Interviewer: The target is the regulatory protein RecX from Paracoccaceae: MGELVAGEVGYQIQKHCPDIRMRRLRALGKLNRLADYARDQGYSDKDFDALSKDPEARALRDGRVDAYLNAQGVTKGDVDSYCQLGYREIEAKTFVGRLLR

The starting antibody Fv, numbered sequentially along each chain (H: heavy, L: light), is: VH: DVKLVESGGGLVKLGGSLKLSCAASGFSLYLSTFSWVRQTPEKRLELVAVINEFFGWIYYPDTVKGRFTISRDNAQNTLYLQMSSLKSEDTALYYCARSGGSFIGAMDYWGQGTTLTVSS VL: DVVMTQTPLSLPVSLGDQASISCRSSQSLLDEDGNTYLHWYLQKPGQSPKLLIYKVSNRASGVPDRFSGSGSGTDFTLKISRVEAEDLGVYFCSQSLEEPTTFGGGTKLEIK

The predicted pose of the binder on its target:
């Protein structure tokens, strides 16, 4: 679940910071491994469909994304705050930073 | 199995607009990406838009950014490509394609395509 | 964008011959996960492209074992051990490591 949050954090950074690009296919590949693990535990494609349409699950993910951004000093509408987070994540080679360039 | 059927192609004047549709049928695979890929009269293949099913992440190459919009109707399982400000170089056969999550950008299903011709 | 270069542009063969098609990328297609994101498609006359091989050497479902892919880094080869009439068409290589996905210019496999 943390990787879904990290993927969306990376997307929000690239969306708001014009200097930063996200490697979307690489991010999807990493997230696909989570789906493979869930299939090994007996989850079906119908379970994934239900999750993708579940408003409570989406709200929880969005809340965790917002909490991370706030904790890292990002202010909505402040382009530079998104860019500074992106530069830190790239330099530190975090999970988020490895999705960015 | 997934089946992809494109429609909406035709003859359009320079600067005109057209909306393509791609009807998907069969079971959906989550974490899939759906793409519009065009084949030029010189037979070159070019990606023009892609959307991820789960997150809704979208990509456009610079050649079409600002002119083309990809969208999806989840209820009807239909993918769209809205094209505007059409140029002669947009003349092509437009395919709808899918990459399953395990294929990571390798397109394992293609429709039969719909032709757009842009005339002066 | 990653440029994909195919040679030859046209490959005339007799049925039963071995065929070899080359693809070169402008940068390494090897990812940190150990996979190489190079794929091959066949477009038969009048048809849409169909996935033939993904990640260098993995045959897609229903693809005969006379098709094989090899290579690494920036240089890749598709081989057909015994060409059959159903193999005729245009072969495209493609990369999906870096966005946008890009395709080679195609190699037309045709009868001498």
């Amino acid at each position: 679940m943390g990787e879904l949050v990290a993927g969306e954090v990376g997307y929000q950074i690239q969306k708001h910071c014009p200097d930063i690009r996200m490697r979307r296919l690489r991010a999807l590949g990493k997230l696909n491994r989570l789906a493979d693990y869930a299939r090994d535990q007996g989850y079906s494609d119908k379970d994934f469909d239900a999750l993708s349409k579940d408003p409570e699950a989406r709200a929880l993910r969005d809340g965790r994304v917002d909490a991370y951004l706030n904790a890292q000093g990002v202010t909505k509408g402040d382009v530079d705050s998104y860019c500074q987070l992106g530069y830190r994540e790239i330099e530190a080679k975090t999970f988020v930073g490895r999705l960015l360039r | 199995d997934v089946k992809l059927v494109e429609s909406g192609g035709g003859l359009v004047k320079l600067g005109g607009s057209l909306k393509l549709s791609c009807a998907a049928s069969g079971f959906s695979l989550y974490l899939s990406t759906f793409s519009w890929v065009r084949q030029t009269p010189e037979k070159r293949l070019e990606l023009v838009a892609v959307i991820n099913e789960f997150f809704g992440w979208i990509y456009y190459p610079d050649t079409v950014k600002g002119r083309f919009t990809i969208s999806r109707d989840n209820a009807q399982n239909t993918l769209y490509l809205q094209m505007s400000s059409l140029k002669s170089e947009d003349t092509a056969l437009y395919y709808c394609a899918r990459s399953g999550g395990s294929f990571i950008g390798a397109m394992d299903y293609w429709g039969q395509g719909t032709t757009l011709t842009v005339s002066s | 964008d990653v440029v994909m270069t195919q040679t030859p542009l046209s490959l005339p063969v007799s049925l039963g011959d071995q065929a070899s098609i080359s693809c070169r990328s402008s940068q390494s297609l090897l990812d940190e996960d150990g996979n190489t994101y190079l794929h091959w498609y066949l477009q038969k006359p009048g048809q849409s492209p169909k996935l033939l091989i993904y990640k260098v050497s993995n045959r897609a479902s229903g693809v005969p074992d006379r098709f094989s892919g090899s290579g690494s880094g920036t240089d890749f080869t598709l081989k057909i051990s015994r060409v059959e009439a159903e193999d005729l068409g245009v072969y495209f290589c493609s990369q999906s490591l870096e966005e946008p996905t890009t395709f080679g210019g195609g190699t037309k496999l045709e009868i001498k």

Designer: All structures and effects on binding discussed here are computed predictions, not laboratory measurements.

Interviewer: The first design is H:F55->I, in CDR-H2. The phenylalanine rests against target L4, L28 and L31. What happens?

Designer: Predicted binding is reduced. Isoleucine keeps only L28, the pose shifts, and H:W57 loses its hydrogen bond to target E8. A shorter, branched side chain probably cannot span this leucine patch. We keep the starting design.

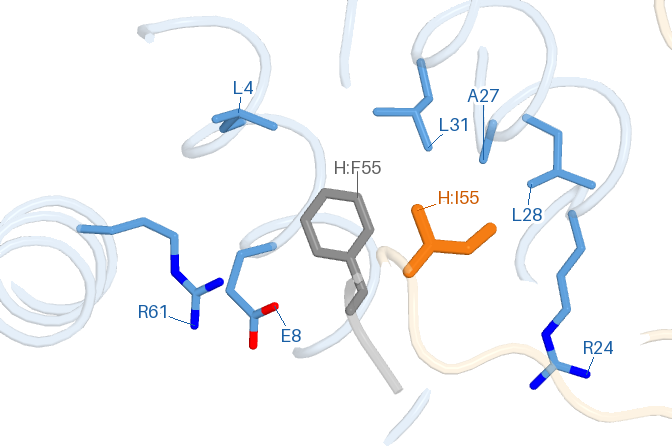
H:F55->I near target L4, L28 and L31, with the old side chain gray, the new one orange and target residues blue. Here and below, any dashes link polar atoms that lie close in one sampled model; the text counts only contacts that most of the models share.

Interviewer: What about H:I104->V, in CDR-H3, where isoleucine lies against target G29?

Designer: It is predicted to be neutral. Valine touches both G29 and L25 of the target, so the extra carbon seems dispensable. The mutation is not kept.

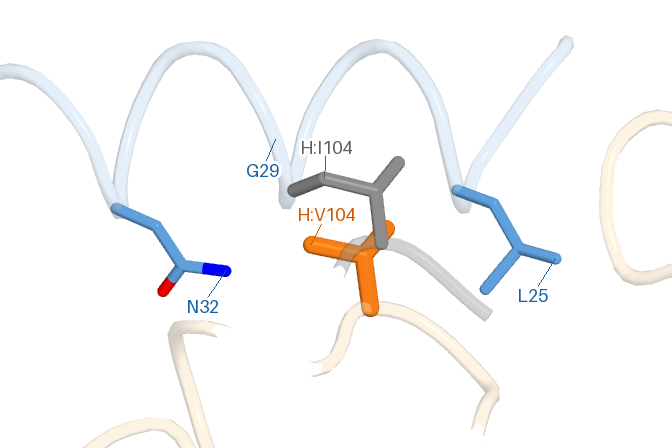
H:I104->V beside target L25, G29 and N32.

Interviewer: Take H:S28->R with H:Y30->K, in CDR-H1. The serine grazes target D45, while the tyrosine sits against D45 and F48.

Designer: That design is predicted to bind more weakly and is dropped. The arginine only brushes D45, and the lysine only brushes D45 and R39. Neither forms a salt bridge, so nothing appears to compensate for the lost aromatic packing, though the two effects cannot be separated.

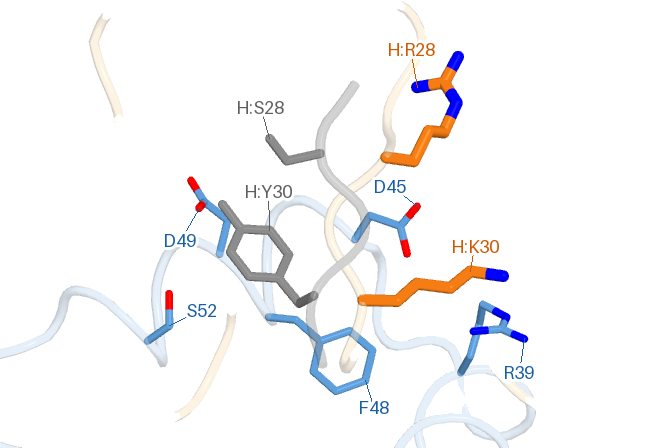
H:S28->R and H:Y30->K near target R39, D45 and F48.

Interviewer: In CDR-L3, L:E99 lies against target R24 and forms a salt bridge with it. How does L:E99->R fare?

Designer: It is predicted to be severely damaging, and no reliable bound arrangement emerges. Placing a positive charge next to R24 plausibly turns attraction into repulsion. The start remains the best design so far.

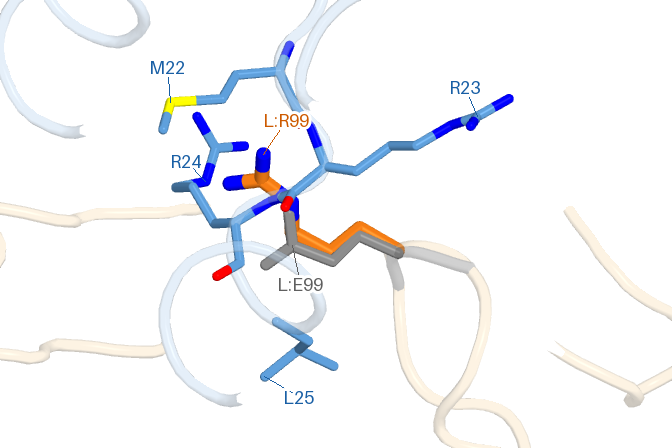
L:E99->R, overlaid on the earlier pose, near target R23, R24 and L25.

Interviewer: Now H:F55->M with L:D31->H. The phenylalanine covers those three target leucines, and the CDR-L1 aspartate forms a salt bridge with target R26.

Designer: Predicted binding is improved, making this the best design so far. Methionine contacts target L4 and L31, while histidine stays against R26 without the salt bridge. The pose shifts, bringing H:L31 against target D45 and F48. A long, flexible hydrophobic chain may suit the leucine patch, but neither mutation can take sole credit.

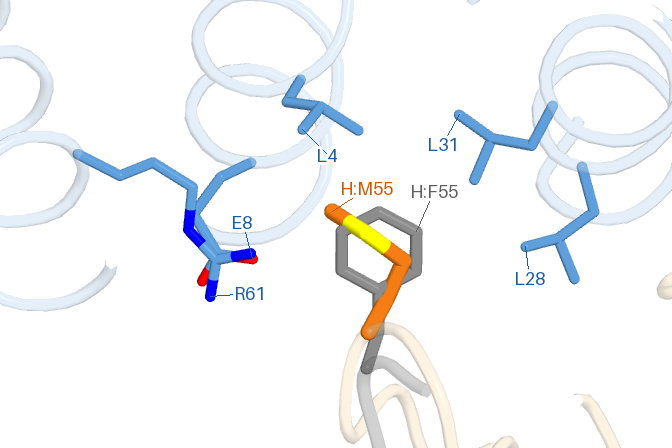
H:F55->M among target L4, L28, L31 and R61.

Interviewer: On that background, what does H:I58->Y do? This CDR-H2 residue hydrogen-bonds to target Y11 through its backbone.

Designer: It is predicted to weaken binding, so isoleucine stays. The backbone bond survives and the ring adds no contact of its own. Some CDR-H1 contacts rearrange, but they offer no clear explanation.

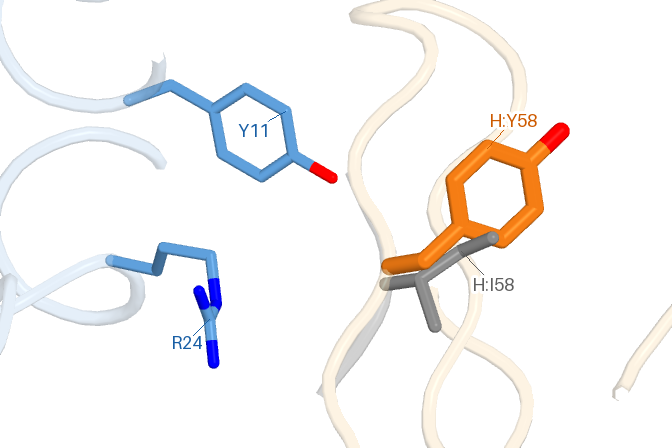
H:I58->Y near target Y11 and R24.

Interviewer: Consider H:M55->Q with H:W57->F. Methionine touches target L4 and L31. Tryptophan nestles among target G7, Y11, M22, R24, A27 and L28, and hydrogen-bonds to E8.

Designer: Predicted binding is sharply reduced, and both are discarded. The model cannot place the antibody with confidence. Phenylalanine is smaller and lacks tryptophan's hydrogen-bond donor, while glutamine brings a polar amide to a greasy patch. Either could be responsible.

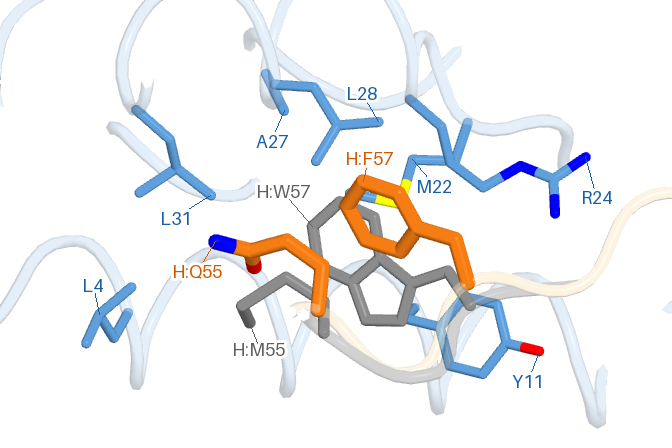
H:M55->Q and H:W57->F, overlaid on the earlier pose, near target L4, Y11, M22, L28 and L31.

Interviewer: And H:M55->Q with L:E32->D? Methionine again starts against target L4 and L31, and the CDR-L1 glutamate has no consistent target contact.

Designer: This pair is predicted to be highly deleterious and is also set aside. There is no trustworthy pose to inspect. Since the light-chain mutation is conservative and both glutamine designs fare badly, I suspect the polar residue at H:55, although it never appears alone.

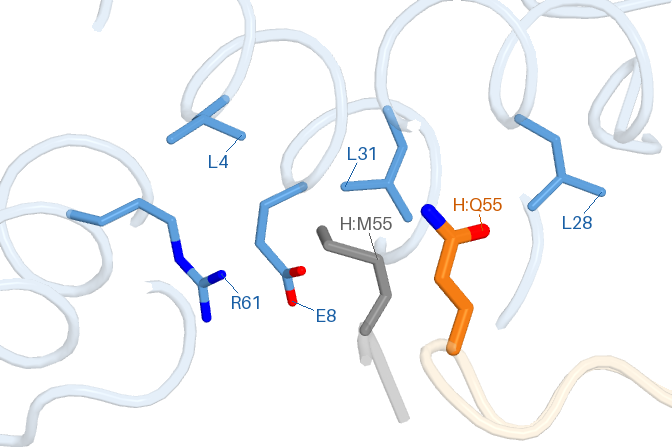
H:M55->Q near target L4, L28 and L31.

Interviewer: H:F54, in CDR-H2, presses against target L31, F48, D49 and S52. What follows from H:F54->G?

Designer: The design is predicted to bind more weakly. Glycine makes only glancing contact with target S52 and R58. Removing the ring probably leaves that surface poorly covered and may loosen the loop. Phenylalanine stays.

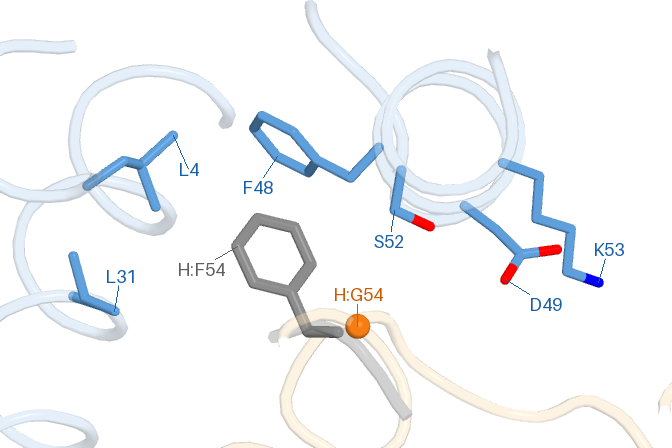
H:F54->G facing target L31, F48, D49 and S52.

Interviewer: Next is H:Y59->A with L:E32->K. The CDR-H2 tyrosine leans on target R24, and the glutamate still has no regular partner.

Designer: Together they are predicted to weaken binding greatly, so neither is kept. No dependable complex is modelled. Losing the ring against R24 could matter, as could adding a positive charge near a basic stretch of the target.

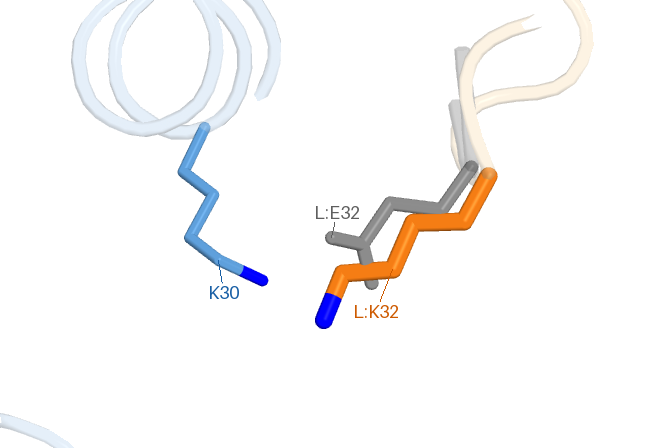
L:E32->K, overlaid on the earlier pose, near target K30.

Interviewer: What about L:E99->Y? The glutamate now touches target R24 and L25, with its salt bridge to R24 intact.

Designer: It is predicted to be beneficial and gives the best design so far. Tyrosine lies against R24, and the pose shifts so that H:Y30 regains target F48 and H:M55 reaches target R61. The salt bridge thus appears replaceable. An aromatic ring can pair favorably with arginine, without the repulsion expected from L:R99.

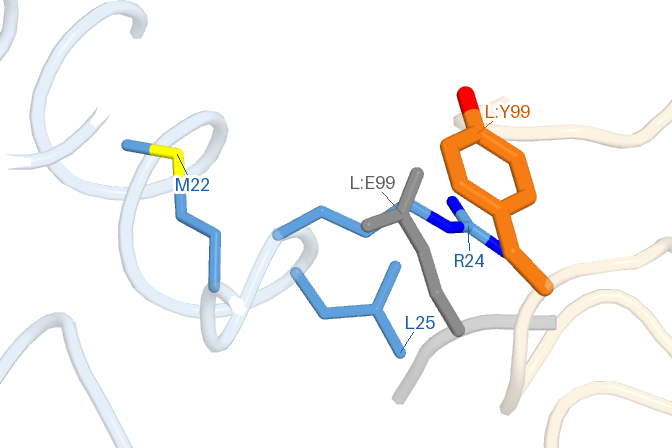
L:E99->Y beside target M22, R24 and L25.

Interviewer: Building on that, how does H:N52->Q do? This CDR-H2 asparagine only skims target L28.

Designer: It is predicted to strengthen binding, and we carry it forward. Glutamine lightly touches target L28 and L31, and nearby H:F54 gains target L51. The longer side chain may help the loop settle, but such faint contacts explain little.

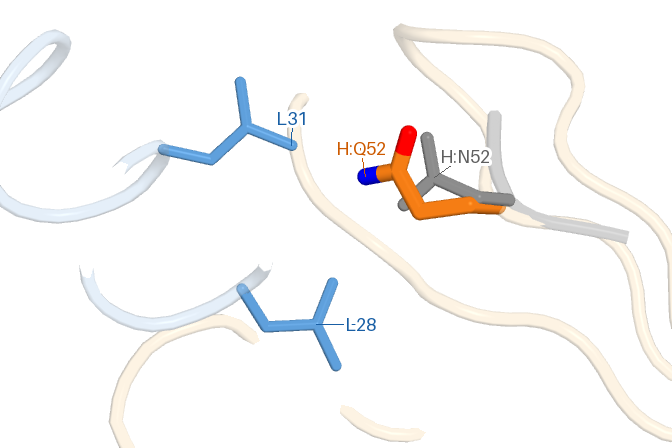
H:N52->Q near target L28 and L31.

Interviewer: In CDR-L3, L:L97 brushes target R24 and L25. What does L:L97->F change?

Designer: Predicted binding is essentially unchanged. Phenylalanine makes the same marginal contacts, so extra bulk alone seems to add nothing. The best design so far retains leucine.

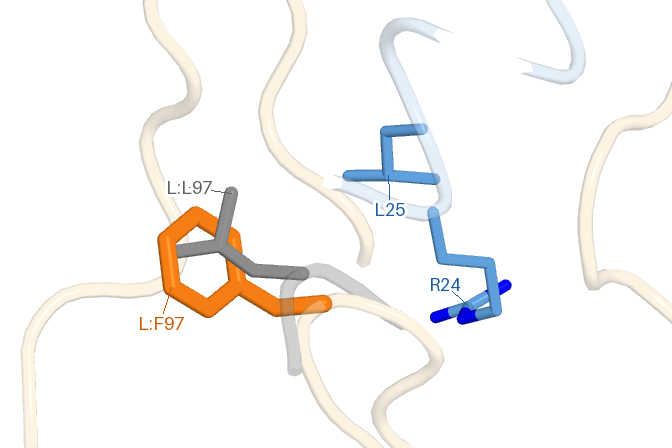
L:L97->F near target R24 and L25.

Interviewer: Suppose L:L97->F comes with L:T101->D in the same loop. The leucine has those light contacts, and the threonine just reaches target R24.

Designer: The pair is predicted to be advantageous and becomes the best design so far. Aspartate forms a salt bridge with R24, phenylalanine now settles against target L25, and L:E32 gains target R26. Because the phenylalanine alone is predicted to be neutral, the aspartate probably drives the gain, perhaps with help from the ring. It restores a negative partner for R24 while L:Y99 keeps its contact.

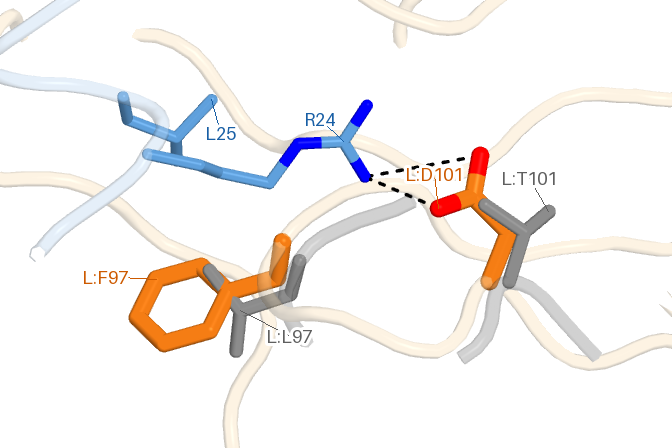
L:L97->F and L:T101->D beside target R24 and L25.

Interviewer: And H:L31->V, in CDR-H1? That leucine contacts the target's L31 and A35.

Designer: It is predicted to be tolerated, with no clear gain. Valine keeps target L31 but loses A35, and H:Y30 loses target D45. A smaller hydrophobic residue apparently suffices, but the mutation is not adopted.

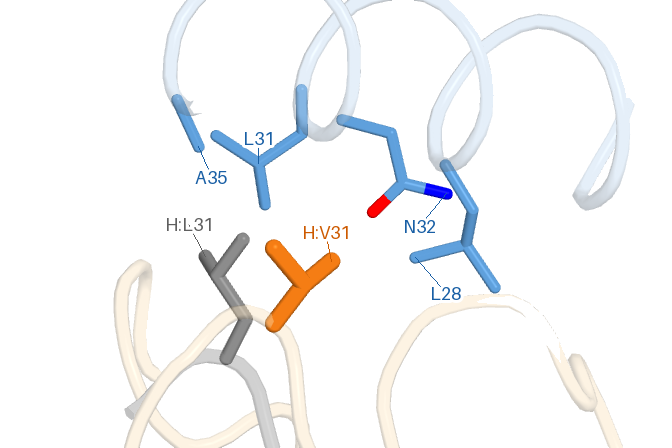
H:L31->V near target L28, L31, N32 and A35.

Interviewer: Which design is best overall?

Designer: The one combining H:N52->Q, H:F55->M, L:D31->H, L:L97->F, L:E99->Y and L:T101->D. It is predicted to bind much more tightly than the start, with a confidently modelled interface. Its sequence is: VH: DVKLVESGGGLVKLGGSLKLSCAASGFSLYLSTFSWVRQTPEKRLELVAVIQEFMGWIYYPDTVKGRFTISRDNAQNTLYLQMSSLKSEDTALYYCARSGGSFIGAMDYWGQGTTLTVSS VL: DVVMTQTPLSLPVSLGDQASISCRSSQSLLHEDGNTYLHWYLQKPGQSPKLLIYKVSNRASGVPDRFSGSGSGTDFTLKISRVEAEDLGVYFCSQSFEYPDTFGGGTKLEIK

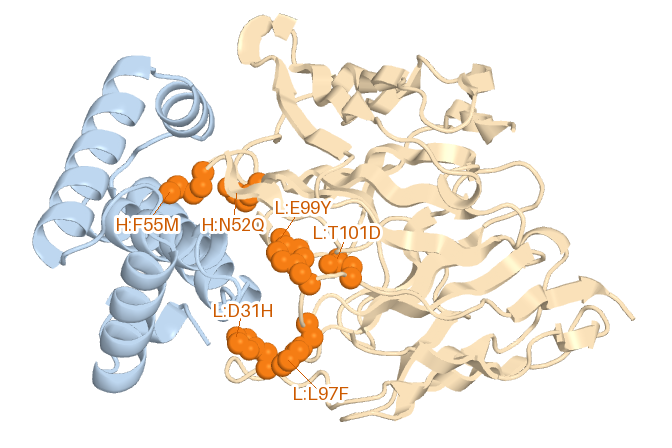
The final complex, with the target pale blue, the binder pale orange and side chains that differ from the start as orange spheres.

Interviewer: What does this target want from a binder?

Designer: The predictions favor hydrophobic coverage of its helices by the heavy chain. H:F54 supplies a ring against target L4, L51 and S52, and H:M55 supplies a long nonpolar chain against L4 and L31. H:W57 fits among target G7, Y11, M22 and A27 while hydrogen-bonding to E8, and H:Y30 covers A35, R39, D45 and F48. Glutamine is preferred to asparagine at H:52, while H:31 and H:104 accept valine.

On the light chain, they favor aromatic and acidic side chains facing the target's arginines. L:Y99 and L:D101 share target R24, with L:F97 against neighboring L25. L:E32 forms a salt bridge with target R26, and L:E98 with target R101.

They disfavor a positive charge at L:99, glycine at H:54, isoleucine at H:55 and tyrosine at H:58. On the less certain evidence of paired mutations, they also argue against a polar residue at H:55, lysine at L:32, and giving up the side chains of H:Y30, H:W57 or H:Y59.